Mutating a nanobody against a thiamine-binding protein domain

The target is a thiamine-binding protein domain-containing protein from Basidiomycota: MSSSAAPVNLVSVNTAPDRAKKVIGAVIENVKDKYNIVHAGNTTTIEGVKPLLESIQPPPGILFCASMWTPEQQEEIQTIARETIPGIKTHGIPTGLQVQVGPDGIVKYLMERIDDIMAQE

The starting nanobody, numbered sequentially along its chain, is: QLQLVESGGGLVQAGGSLRLSCTASGSYDQTGWFRQGPGKEREFVAVIGLGIGSTYYVDSVKGRFTISRDNAKNTLYLQMNSLKSEDTAVYYCAAIGDDVDGKSYWGKGTRVTVSS

All structures and binding effects here are computed, not measured, and may be mistaken.

The binder's Asp98 grazes the target's Arg19, and its Gly102 makes a backbone hydrogen bond to the target's Gln98. Is mutating aspartate 98 to tryptophan and glycine 102 to glutamine predicted to improve on the start? No, it is a large step backward. No reliable pose emerges, so contacts cannot explain the loss.

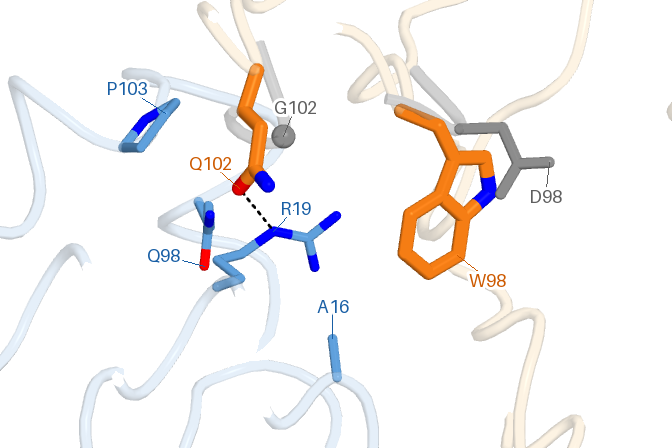
Positions 98 and 102 near the target's Arg19 and Gln98, with old side chains gray, the new Trp98 and Gln102 orange and target residues blue. Here and below, any dashes link polar atoms that lie close in one sampled model; the description keeps to bonds found in a majority of the models.

The binder's Asp101 forms a salt bridge with the target's Lys22. Is predicted binding better after mutating aspartate 101 to tyrosine and aspartate 98 to serine? It is about unchanged, and the start remains the incumbent. Tyr101 lies against the target's Lys22 and Pro103 and hydrogen-bonds to its Asp104, perhaps offsetting the lost bridge.

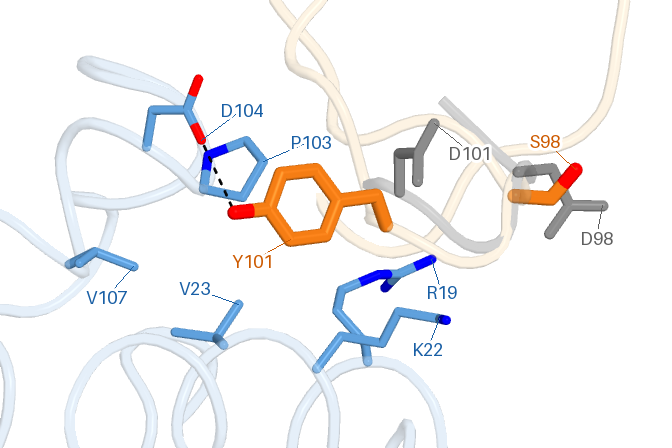
The Ser98 and Tyr101 mutations, with the target's Arg19, Lys22, Pro103 and Asp104.

The binder's Thr31 has no lasting target contact. Does threonine 31 to lysine improve, impair or maintain modelled binding? It likely impairs it. Lysine finds no steady partner either, leaving the cause unclear.

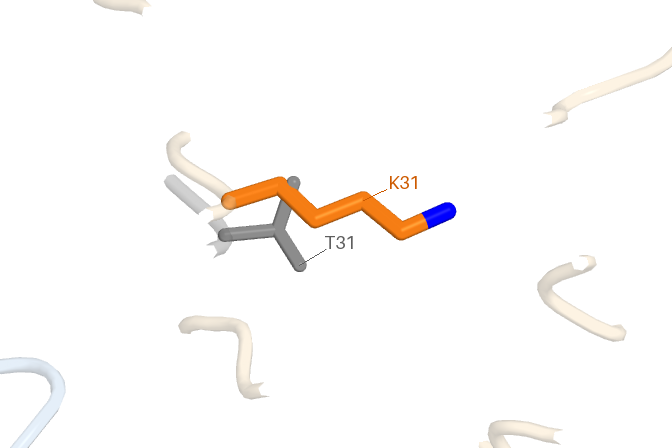
The Lys31 mutation, with no target residue near enough to draw.

The binder's Gly49 also lacks a steady partner. In which direction does glycine 49 to asparagine push predicted binding? Upward, and this variant becomes the incumbent. Asn49 rests against the target's Met68, and the binder's Ile52 reaches the target's Thr15. The added side chain probably fills a gap.

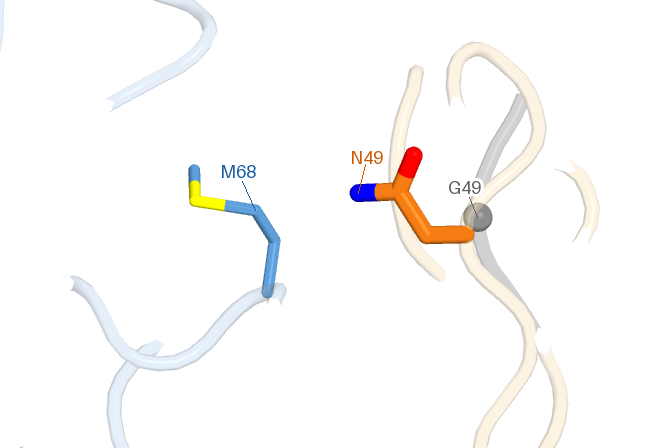
The Asn49 mutation beside the target's Met68.

The binder's Gln30 touches the target's Met68 and Val99, while its Asp99 makes a backbone hydrogen bond to the target's Arg19. Do glutamine 30 to serine and aspartate 99 to tyrosine weaken the modelled interaction? Yes, greatly. Ser30 only skims the target's Val99, Tyr99 loses the hydrogen bond, and the salt bridge to the target's Lys22 disappears. Serine may be too short, or tyrosine may displace its loop.

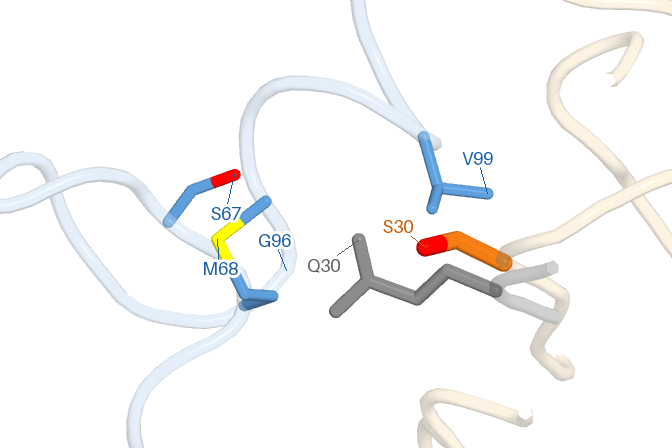
The Ser30 mutation near the target's Met68 and Val99.

Along the loop from Asp99, the binder's Lys103 brushes the target's Pro103. With aspartate 99 to glutamate and lysine 103 to glycine, does the variant retain, exceed or fall short of the incumbent's predicted binding? It falls short. Glu99 keeps the backbone bond, but the binder's Gly102 and Ser104 lose their respective contacts with the target's Gln98 and Val99. A second consecutive glycine may loosen the loop.

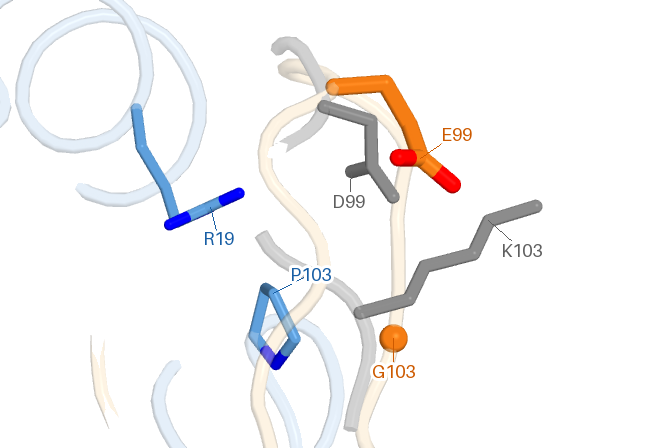
The Glu99 and Gly103 mutations, with the target's Arg19 and Pro103.

The binder's Gly32 scarcely reaches the target's Val99. Is glycine 32 to alanine predicted to be an improvement? No, it is roughly equal and is not kept. The new methyl group meets that valine, apparently to little benefit.

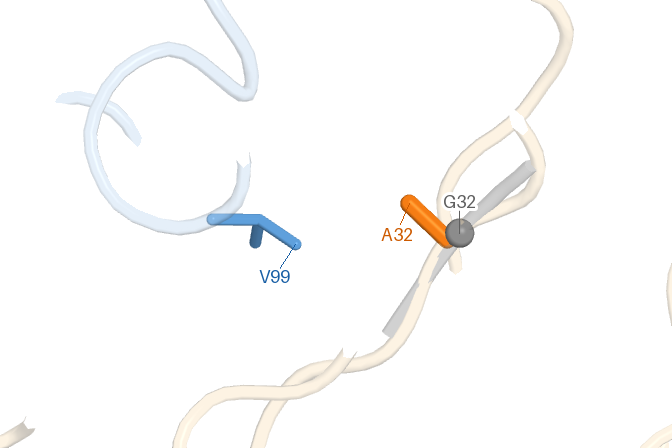
The Ala32 mutation beside the target's Val99.

The binder's Ile52 nestles against the target's Thr15, Met68 and Trp69, and its Tyr56 against the target's Pro71 and Thr95. Is computed binding better after isoleucine 52 to leucine and tyrosine 56 to lysine? No, it is far worse. Both residues keep their partners, so the contacts do not show which mutation is responsible.

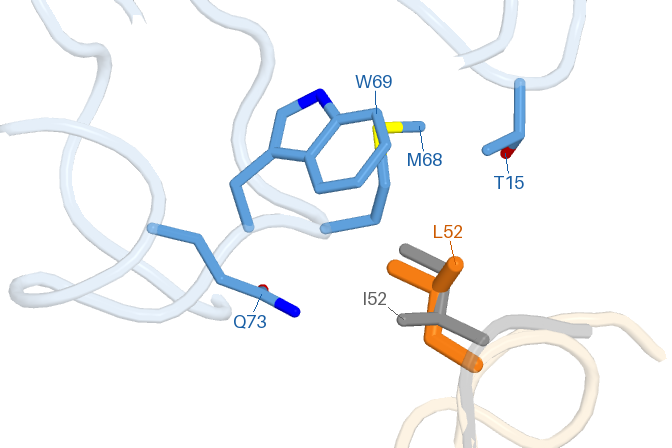
The Leu52 mutation among the target's Thr15, Met68 and Trp69.

The binder's Gln30 and Ile96 share the target's Val99, and touch its Met68 and Gln98 respectively. Do glutamine 30 to methionine and isoleucine 96 to valine improve, impair or maintain predicted binding? They likely maintain it, and the incumbent stays. Similar-sized side chains seem to preserve the packing, and a new backbone bond from the binder's Asp98 to the target's Arg19 brings no evident gain.

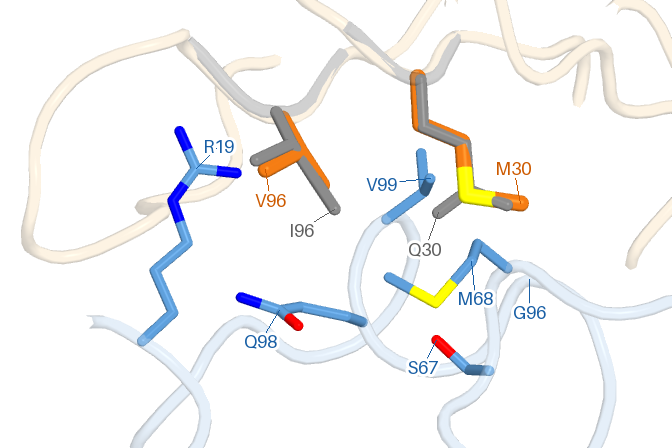
The Met30 and Val96 mutations, with the target's Met68, Gln98 and Val99.

The binder's Ser54 lightly touches the target's Met68, Thr70 and Gln73, and its Asp98 still grazes the target's Arg19. Which way do serine 54 to leucine and aspartate 98 to tyrosine push modelled binding? Sharply downward. Both new residues make only glancing contact, which explains little. An aromatic residue at binder position 98 has now accompanied two large losses, so bulk there is suspect.

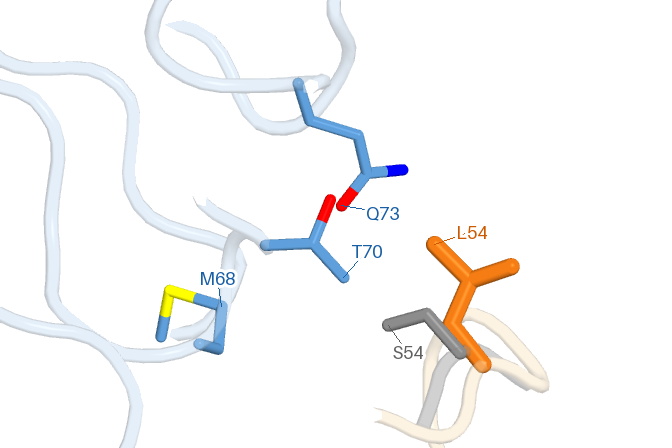
The Leu54 mutation near the target's Met68, Thr70 and Gln73.

Next to Ser54, the binder's Thr55 just reaches the target's Thr70. Do serine 54 to glutamate and threonine 55 to arginine weaken the predicted interaction? Yes, they do. Neither charge finds a salt bridge on the target, and the binder's Ile52 slips off the target's Thr15 and Met68, suggesting a shifted loop.

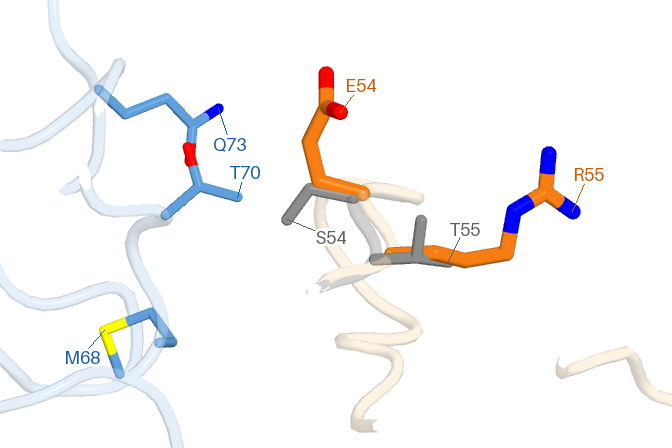
The Glu54 and Arg55 mutations near the target's Thr70 and Gln73.

The binder's Asn49 and Ile52 both lean on the target's Met68. With asparagine 49 to leucine and isoleucine 52 to lysine, does expected binding match, exceed or fall short of the incumbent's? It falls far short. Leu49 touches the target's Met68 and Thr95, but Lys52 holds no steady contact, probably because a charge suits this largely nonpolar patch poorly.

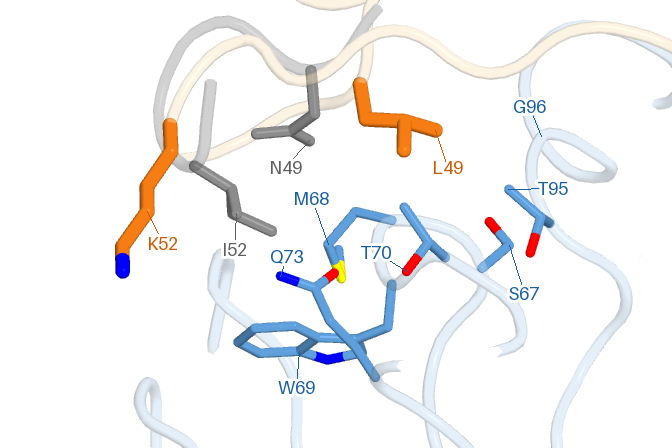
The Leu49 and Lys52 mutations, with the target's Met68, Trp69 and Thr95.

The binder's Thr31 now skims the target's Val99, and its Val100 the target's Arg19 and Lys22. Are threonine 31 to alanine and valine 100 to aspartate predicted to improve on the incumbent? Yes, and both are carried forward. Their contacts stay faint, and the binder's Gln30 loses its packing against the target's Val99. Attraction between Asp100 and the two positive residues may help, though neither mutation is tested alone.

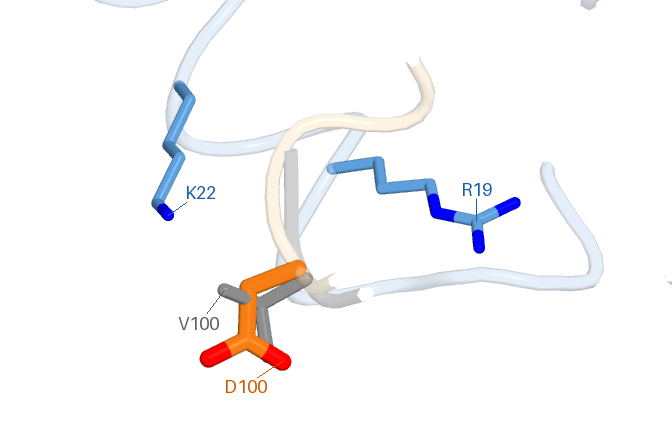
The Asp100 mutation near the target's Arg19 and Lys22.

The binder's Tyr56 still covers the target's Pro71 and Thr95. Is predicted binding better after tyrosine 56 to lysine alone? No, it is far worse. Lysine reaches the same residues, but a flexible, charged chain is probably a poor substitute for a flat ring against proline. This mutation could also account for the earlier loss alongside Leu52.

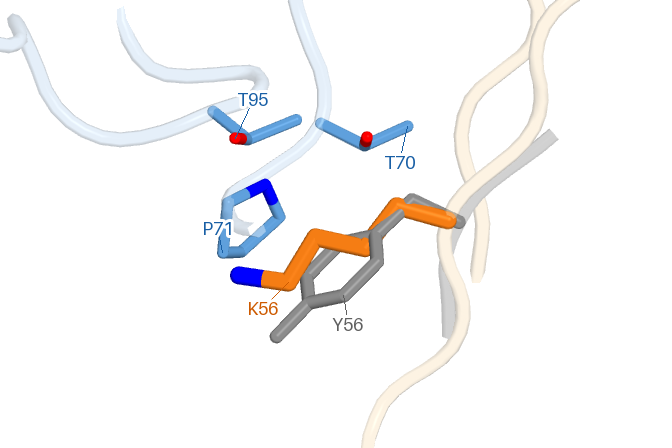
The Lys56 mutation beside the target's Pro71 and Thr95.

The binder's Asn49 now only grazes the target's Met68, while its Ile52 holds the target's Thr15, Met68 and Trp69. Do asparagine 49 to isoleucine and isoleucine 52 to methionine improve, impair or maintain computed binding? They likely maintain it, and neither is kept. Ile49 settles against the target's Met68 while Met52 gives up the target's Thr15, perhaps an even trade.

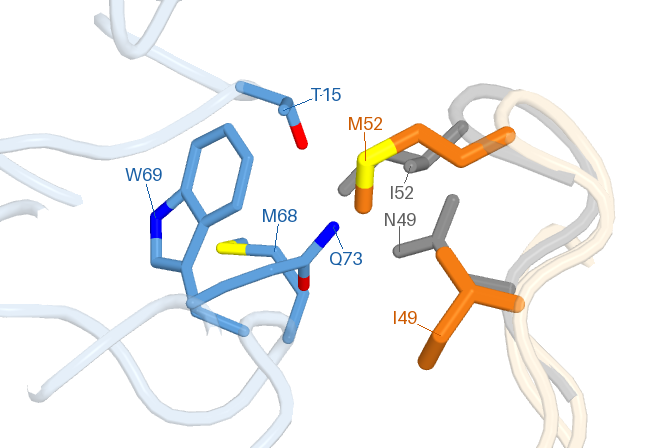
The Ile49 and Met52 mutations, with the target's Thr15, Met68 and Trp69.

The binder's Ile96 sits against the target's Gln98 and Val99, and its Gly97 makes a backbone hydrogen bond to the target's Arg19. In which direction do isoleucine 96 to valine and glycine 97 to alanine push predicted binding? Upward, and both are kept. Those contacts persist, while the binder's Gln30 and Lys103 gain packing against the target's Val99 and Pro103 respectively. Alanine may stiffen the loop, though its effect is not isolated.

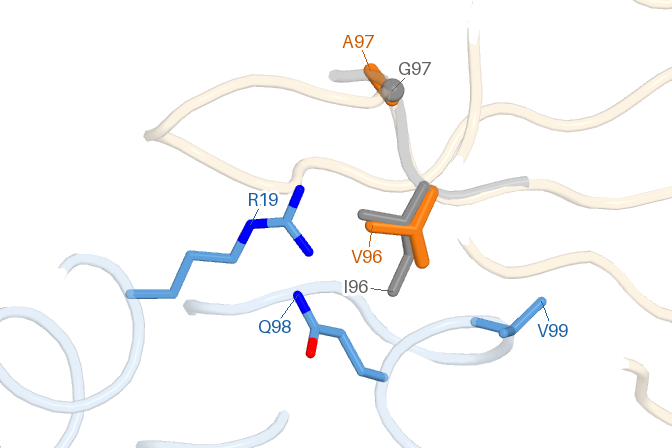
The Val96 and Ala97 mutations, with the target's Arg19, Gln98 and Val99.

This variant is the best overall and is predicted to bind far better than the start. It carries Ala31, Asn49, Val96, Ala97 and Asp100: QLQLVESGGGLVQAGGSLRLSCTASGSYDQAGWFRQGPGKEREFVAVINLGIGSTYYVDSVKGRFTISRDNAKNTLYLQMNSLKSEDTAVYYCAAVADDDDGKSYWGKGTRVTVSS

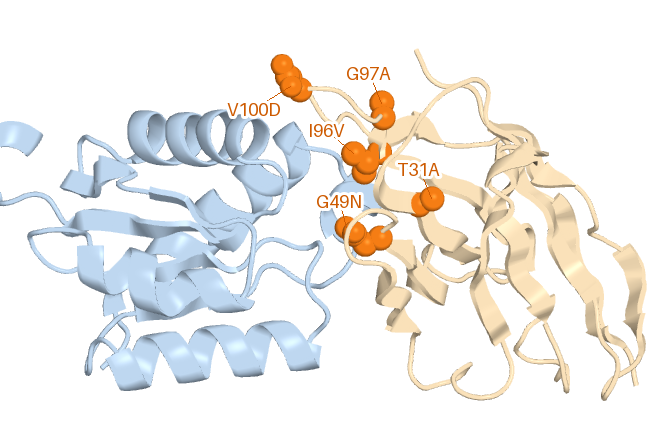
The final complex, with the target pale blue, the binder pale orange and side chains that differ from the start as orange spheres.

What does this target want from a binder? The predictions favor nonpolar cover for the target's Met68 and Trp69, from isoleucine or possibly methionine at binder position 52, helped by a side chain such as asparagine at 49. They favor tyrosine at 56 against the target's Pro71 and Thr95. In the confidently modelled final interface, the binder's Gln30, Phe34, Val96, Gly102, Ser104 and Trp106 surround the target's Gln98 to Gln100.

Near the target's Arg19 and Lys22, the predictions favor an acidic binder surface, with salt bridges from Asp29 and Asp101 and backbone hydrogen bonds from positions 97 and 99, although tyrosine appears tolerated at 101. They disfavor lysine at binder positions 31 and 56, and probably at 52. Aromatics at 98 or 99, larger residues at 54, serine at 30, glutamine at 102 and glycine at 103 also merit caution, though that evidence comes only from paired mutations.